Sequence changes in a nanobody against a nucleotidyltransferase domain, worked through one trial at a time

The target is a nucleotidyltransferase domain-containing protein from Chloroflexota.

Target sequence: MTTEREAQLEALLRTLIERVKPEKVVLFGSYADDTATPQSDIDLLVILESDLRRDRRQEMISRALRPRRVPVDILAYTPAEVETCMANPASFVRHILTTGKIIYERHTERMVGESMG

Starting nanobody: QVQLVESGGGSVQAGGSLRLSCVASGDTSRLLLMGWFRQAPGKEREGVAALSARDLSTYYADSVKGRFTVSLDNAKNTVYLQMNSLKPEDTALYYCAAADFRVYFPLSPFFYEYWGQGTQVTVSA

Co-folded model of the target and the binder:
């Protein structure tokens, strides 16, 4: 990924964290596999708790990211929906989570080694 | 809720070594990312090294690769920065920082939530 593309992704991630407060963000598609062109979208899977329908979540997140300098496609799933997707080998979301790049993840588990004493 | 205290700074001649320590206290169980940053007079704060506490992956600025090593002692909640082959351009105020999440940009100060007060490193020619 080029320095310019990394700067664009970093700026987008800053806005996403500030305004949406997701639990996890996964980069996929051409930006994740270094095949992006100037016309390529940034493809993000955003995992967050929400009572909204998925299409409403995606719209809300897309609006929160405006104004944008690059096109962005958003998939927005809850942790419970992700769990269902992971049980299905044919799921596109499962494919994203197994092949994509985690670019942000909140975690509440203890630090490595803490439970060993 | 997390406090970070740096130590180990000082003055050294070029080619010398220093080891910085950062002790974390408070609610440290949720920390996932720990890093070292530095700021020289008239320059912006820049990332030097970072460590993911979950899998112990390390990240370094190009300017320090091969010379600096970041490490973690979980039992003491202490992160270290071993600085070898020091150069005058390494002169800066060094900060320890931490976050309770991981991020693709571990050397970007924007993503860090907790900061120490800093420890001065001065490298003379």
């Amino acid at each position: 990924m080029t320095t310019e593309r990394e700067a664009q992704l970093e700026a987008l991630l800053r806005t996403l964290i500030e305004r949406v407060k997701p639990e996890k963000v996964v980069l996929f598609g051409s930006y994740a596999d270094d095949t992006a062109t100037p016309q390529s979208d940034i493809d993000l899977l955003v995992i967050l708790e929400s009572d909204l329908r998925r299409d409403r979540r995606q719209e809300m997140i897309s609006r929160a990211l405006r104004p944008r300098r690059v096109p962005v496609d958003i998939l927005a799933y809850t942790p419970a929906e992700v769990e269902t997707c992971m049980a299905n080998p044919a799921s596109f979301v499962r494919h994203i989570l197994t092949t994509g790049k985690i670019i942000y993840e909140r975690h509440t588990e203890r630090m490595v080694g803490e439970s060993m004493g | 809720q997390v406090q970070l205290v740096e130590s180990g700074g000082g003055s050294v001649q070029a080619g010398g070594s220093l080891r910085l320590s950062c002790v974390a206290s408070g609610d440290t169980s949720r920390l996932l990312l720990m890093g070292w940053f530095r700021q020289a007079p008239g320059k912006e704060r820049e990332g030097v090294a970072a460590l993911s506490a979950r899998d112990l992956s390390t990240y370094y600025a190009d300017s320090v690769k091969g010379r600096f090593t970041v490490s973690l002692d979980n039992a003491k909640n202490t992160v270290y920065l071993q600085m070898n082959s020091l150069k005058p351009e390494d002169t800066a105020l060094y900060y320890c920082a931490a976050a309770d999440f991981r991020v693709y940009f571990p050397l970007s100060p924007f993503f860090y939530e907790y900061w120490g007060q800093g420890t001065q490193v001065t490298v003379s020619a």

Each effect below rests on how a structure prediction model scored the interface. The structures are computed too, nothing was measured, and whether any of these designs really binds is unknown. Residues are numbered sequentially along each chain.

Trial 1 made the substitution S108D in the binder's CDR3 loop. It was predicted to improve binding, and D108 was carried forward. S108 had hydrogen-bonded to the target's E10, on a helix. D108 still packed against E10, now with two like charges close together, but it also formed a salt bridge with the target's R14. The likely reason is that the new attraction to R14 outweighed the repulsion from E10.

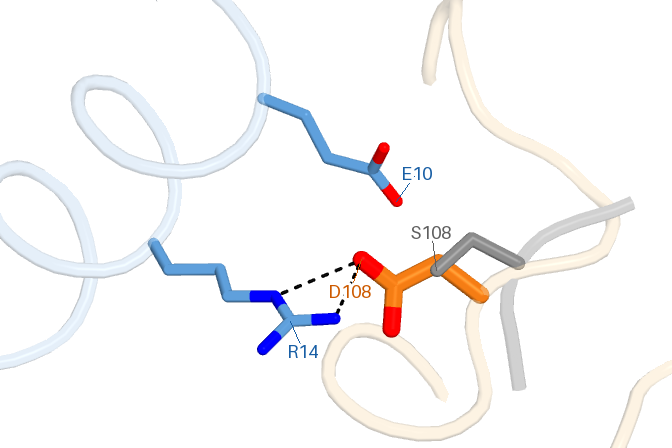
Close-up of S108D, with the old side chain in gray, the new one in orange and target residues E10 and R14 in blue. Dashes in these pictures mark polar contacts in a single prediction; the discussion ignores those that don't recur across predictions.

Trial 2 made the substitution R54G in CDR2. Computed binding stayed about the same, so the template kept R54. In the starting model R54 had paired with the target's E105, but in the template of this trial it only grazed R110. G54 has no side chain and made no steady contact. Little was there to lose, which probably explains the flat result.

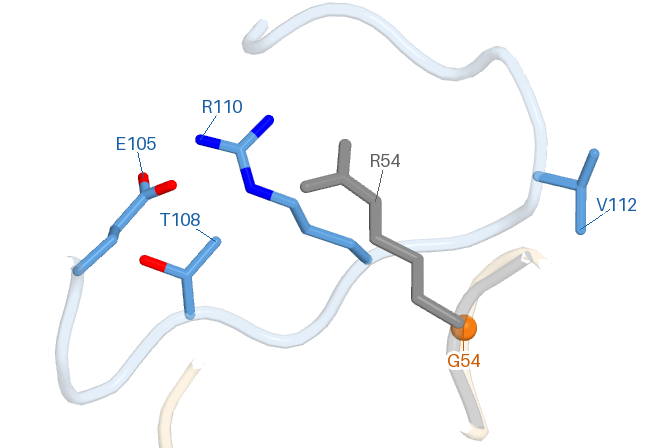
Close-up of R54G, with target residues E105, T108, R110 and V112 drawn.

Trial 3 combined D100E + Y104R, both in CDR3. The pair ranked better than the template, and both substitutions were kept. Residue 100 held the same backbone-to-backbone hydrogen bond with the target's H107 before and after. Y104 had packed on K101 and I103, on a strand of the target. R104 kept the backbone hydrogen bond with I103 and the packing there, swapped K101 for L9, and added a salt bridge with E6. A positive side chain facing an acidic helix is a plausible source of the gain, but the two substitutions were not tested apart.

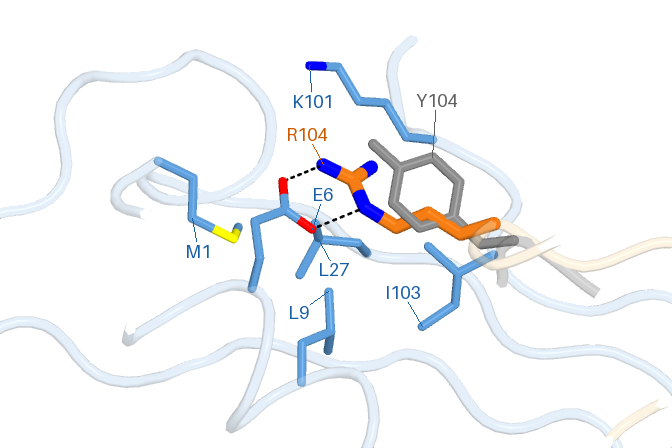
Close-up of Y104R, with target residues M1, E6, L9, L27, K101 and I103 drawn.

Trial 4 combined V103A + F110W, again in CDR3. Together they were predicted to impair binding severely, and the template stayed as it was. V103 had touched L13, I103 and Y104 only lightly, and A103 did the same. F110 had packed on R14, while W110 reached I17 and E18 as well. On contacts alone the variant looks no poorer, so they do not explain the drop, and neither substitution can be blamed by itself.

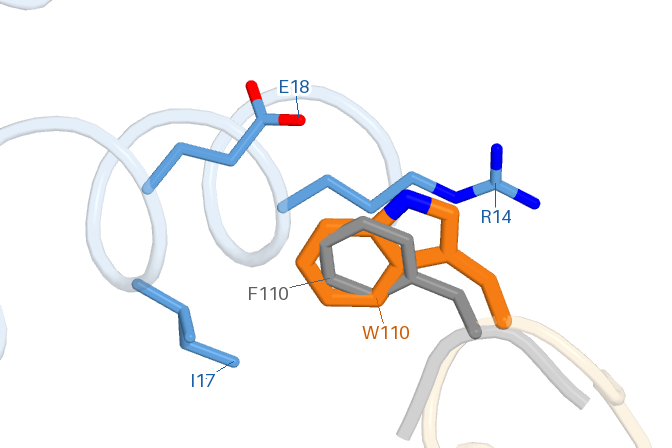
Close-up of F110W, with target residues R14, I17 and E18 drawn.

Trial 5 made the substitution F105T in CDR3. Computed binding went down by a large margin, and F105 stayed. The phenylalanine had packed on L9, E10 and L13 of the target's helix. With T105 the model could not place the complex confidently, so no new contacts can be read. Threonine is smaller and more polar, and probably could not fill the greasy space between the two leucines.

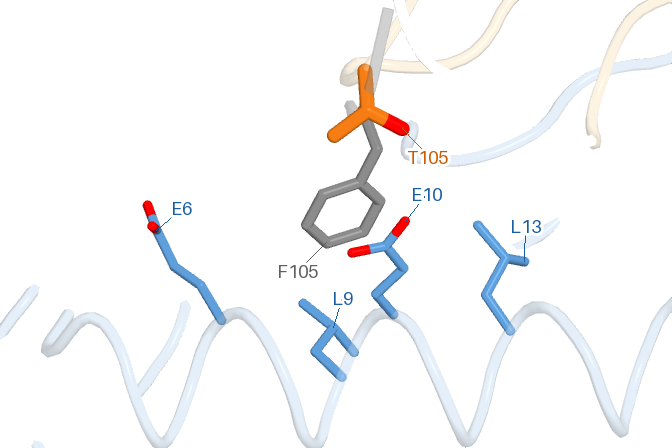
Close-up of F105T, with target residues E6, L9, E10 and L13 drawn.

Trial 6 made the substitution F111D, also in CDR3. The variant ranked far worse, and F111 was retained. F111 had lain against L13, R14 and I17, one helical turn or so along from the F105 site. With D111 the predicted complex again lost its confident placement. Although R14 is nearby, a small charged group is a poor replacement for an aromatic ring beside L13 and I17, which is the likely reason.

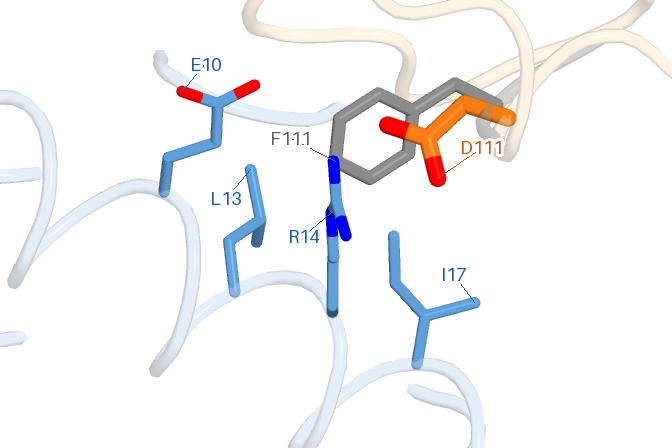
Close-up of F111D, the variant laid onto the earlier design's pose, with target residues E10, L13, R14 and I17 drawn.

Trial 7 combined R102Y + V103W in CDR3. The double variant was expected to reduce affinity strongly, and neither substitution was kept. R102 had made a salt bridge with the target's E105. Y102 gave that up and packed on I102 and I103 instead, keeping the backbone hydrogen bond with E105. W103 went from the light touches of valine to broad packing on E10, L13, R14, I17 and Y104, while D108 lost its packing on E10 and F111 its packing on L13. The bulky tryptophan may have crowded its neighbors, but the trial cannot separate that from the loss of R102.

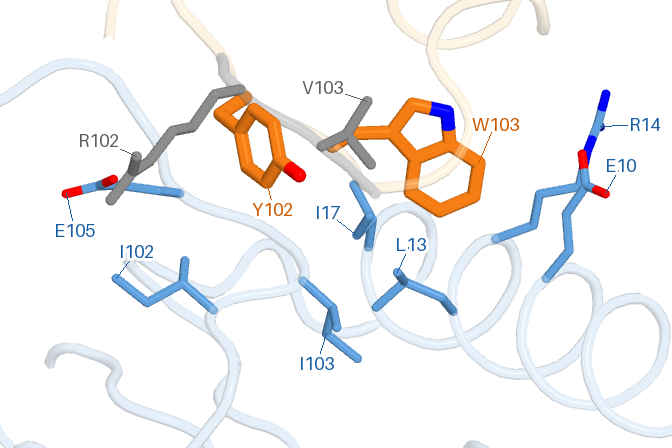
Close-up of R102Y and V103W, with target residues E10, L13, R14, I17, I102, I103 and E105 drawn.

Trial 8 made the substitution F105H. Computed binding fell sharply, and the template kept F105. The contacts at stake were again those with L9, E10 and L13, and again the model found no placement it trusted. Histidine has an aromatic ring, but a smaller and more polar one, which probably suits the two leucines less well.

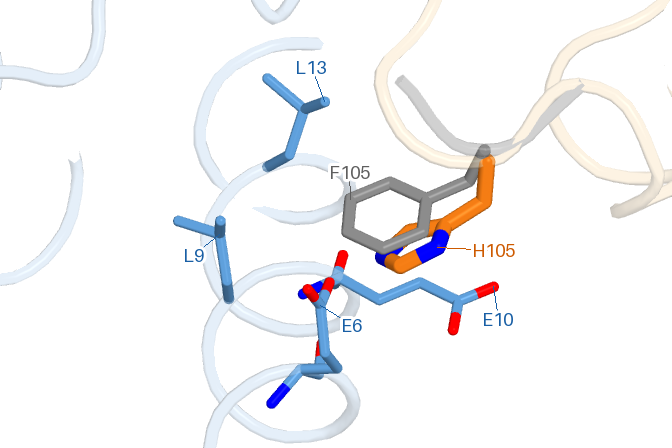
Close-up of F105H, the variant laid onto the earlier design's pose, with target residues E6, L9, E10 and L13 drawn.

Trial 9 combined R30K, in CDR1, with R102W, in CDR3. The pair was expected to enhance affinity, and both were carried forward. R30 had packed on the target's H107, and K30 made no steady contact. W102 gave up the salt bridge with E105 but kept the backbone hydrogen bond there, and packed on I102 and I103. E100 also gained a salt bridge with R106. A large aromatic side chain against two isoleucines is a reasonable explanation, though the credit belongs to the pair.

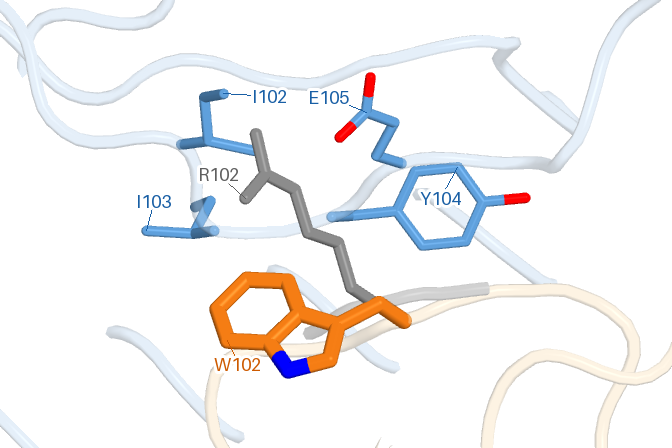
Close-up of R102W, with target residues I102, I103, Y104 and E105 drawn.

Trial 10 made the substitution D108E. It ranked about level with the template, which kept D108. E108 repeated what D108 did: the salt bridge with R14, the packing on E10 and the like charge beside it. Both residues carry the same negative charge, so the extra length apparently mattered little.

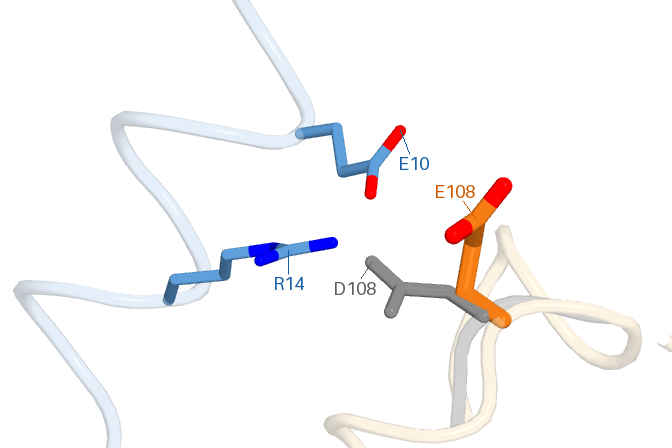
Close-up of D108E, with target residues E10 and R14 drawn.

Trial 11 combined K30R + F101N. Predicted binding was essentially unchanged, and neither substitution was adopted. R30 packed on H107 again, and its side chain hydrogen-bonded to the backbone of that residue. F101 had packed on Y104 and R106, while N101 kept only Y104. The salt bridge between E100 and R106 also disappeared. Gains at one end may have offset losses at the other.

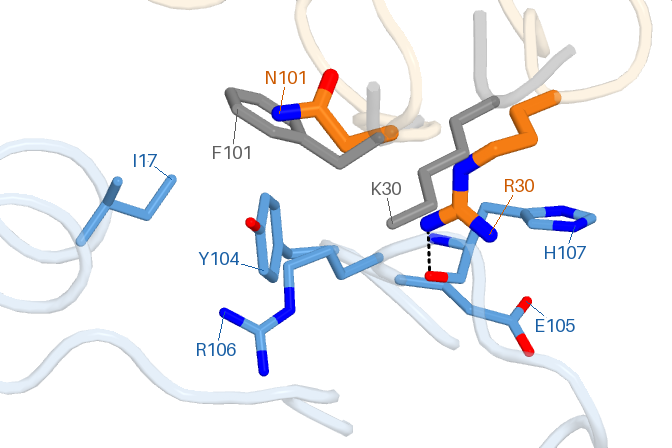
Close-up of F101N and K30R, with target residues I17, Y104, E105, R106 and H107 drawn.

Trial 12 made the substitution F101A. It was predicted to improve binding, and A101 joined the template. Despite its size, A101 still packed on Y104 and R106, as the phenylalanine had. K30 now packed on H107, and V103 shifted its packing from L13 to Y104. The contacts do not clearly explain the gain. They show only that the large ring was not needed to touch this strand.

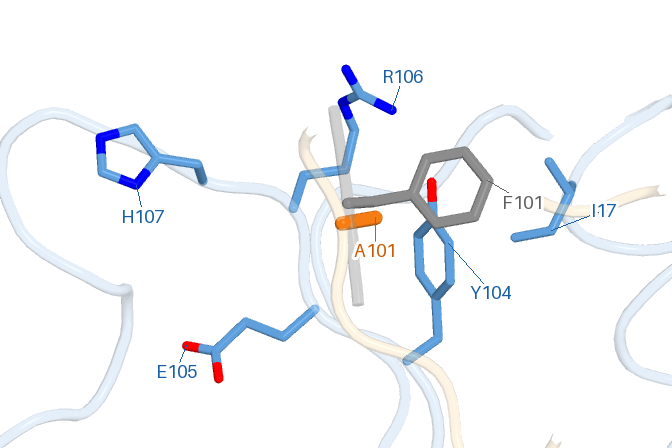
Close-up of F101A, with target residues I17, Y104, E105, R106 and H107 drawn.

Trial 13 combined V103N + F110W. The pair ranked worse, and the template was left alone. N103 only brushed L13, I103 and Y104, where V103 had packed on Y104. W110 held R14 and I17 and added E18. A salt bridge between the binder's E113 and the target's R106 was lost. Swapping a greasy side chain for a polar one at 103 may have hurt, but the two substitutions remain entangled.

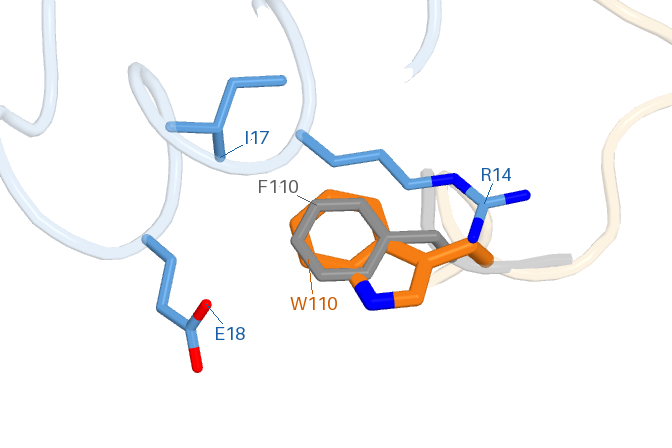
Close-up of F110W, with target residues R14, I17 and E18 drawn.

Trial 14 combined S29L, in CDR1, with V103P, in CDR3. Computed binding went down, so S29 and V103 both stayed. Residue 29 touched H107 only lightly, as serine or as leucine. P103 lost the packing on Y104 and kept faint contact with I103 and Y104. Proline also restricts the backbone, which could have disturbed the loop, though the trial does not isolate it.

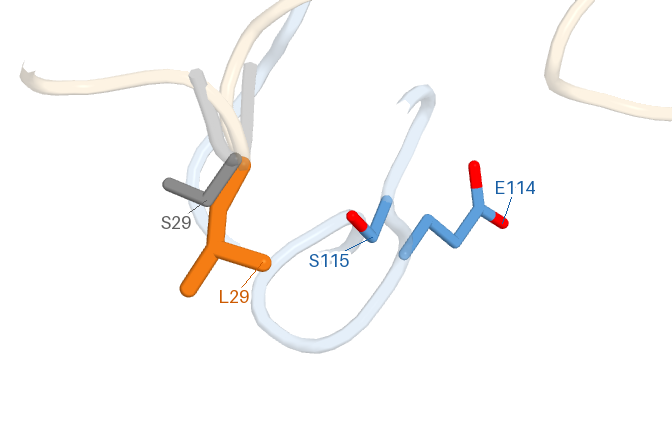
Close-up of S29L, with target residues E114 and S115 drawn.

Trial 15 combined D108T + F111L. Together they were expected to reduce affinity by a wide margin, and the template kept D108 and F111. T108 carries no charge, so the salt bridge with R14 went, leaving slight contact with E10 and R14. L111 held I17 but lost L13 and R14, touching Y104 instead. Both of the binder's salt bridges to R106, from E100 and E113, vanished as well. Losing charge and aromatic surface together fits the result, but the shares are unknown.

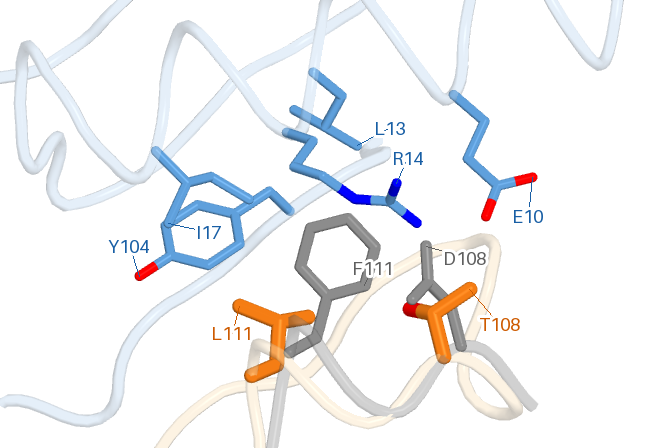
Close-up of F111L and D108T, with target residues E10, L13, R14, I17 and Y104 drawn.

Trial 16 made the substitution F105L. It was predicted to impair binding, and F105 was kept. L105 packed on E6 and E10 rather than on L9, E10 and L13. R104 gained a salt bridge with E10, yet F111 lost R14 and V103 lost Y104. Leucine is greasy but smaller and not aromatic, so it probably filled the site less completely.

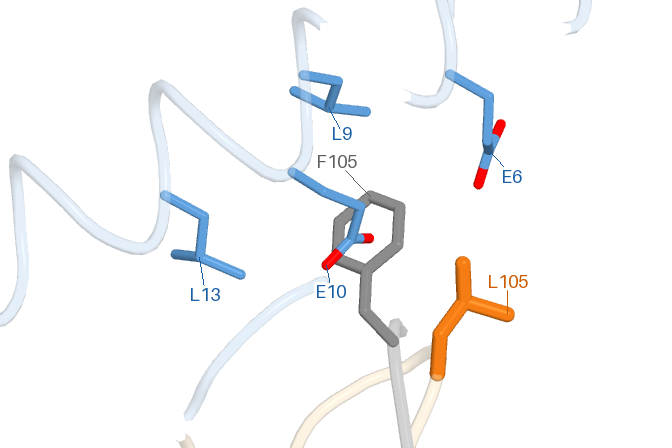
Close-up of F105L, with target residues E6, L9, E10 and L13 drawn.

The best design overall is therefore the one from trial 12, which carries R30K, D100E, F101A, R102W, Y104R and S108D. It ranked far better than the starting nanobody.

Final design: QVQLVESGGGSVQAGGSLRLSCVASGDTSKLLLMGWFRQAPGKEREGVAALSARDLSTYYADSVKGRFTVSLDNAKNTVYLQMNSLKPEDTALYYCAAAEAWVRFPLDPFFYEYWGQGTQVTVSA

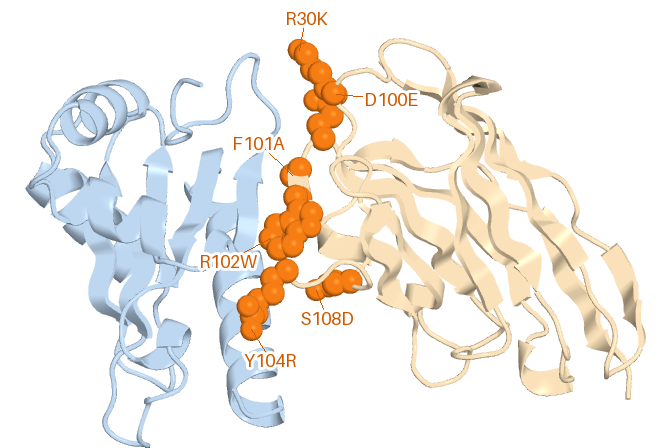
The whole final complex, with the target in pale blue, the binder in pale orange and the side chains that differ from the start as orange spheres.

What the predictions favor for this target is a CDR3 that covers both its helix and its neighboring strand. On the helix, position 105 calls for phenylalanine against L9 and L13: threonine, histidine and leucine all ranked worse. Position 111 also favors phenylalanine, near L13, R14 and I17. Aspartate there ranked far worse, and so did leucine, though only alongside D108T. Position 108 wants a negative charge to pair with R14, and aspartate and glutamate served about equally well. Arginine at 104, opposite E6, and tryptophan at 102, over I102 and I103, both look favorable, but each arrived with a second substitution. At 101, small alanine ranked better than phenylalanine. Valine at 103 is best left alone, since alanine, tryptophan, asparagine and proline all came in losing pairs, as did tryptophan at 110. Position 54 seems free to vary. The main things to avoid are polar or undersized side chains where the phenylalanines meet the helix, and loss of the negative charge facing R14.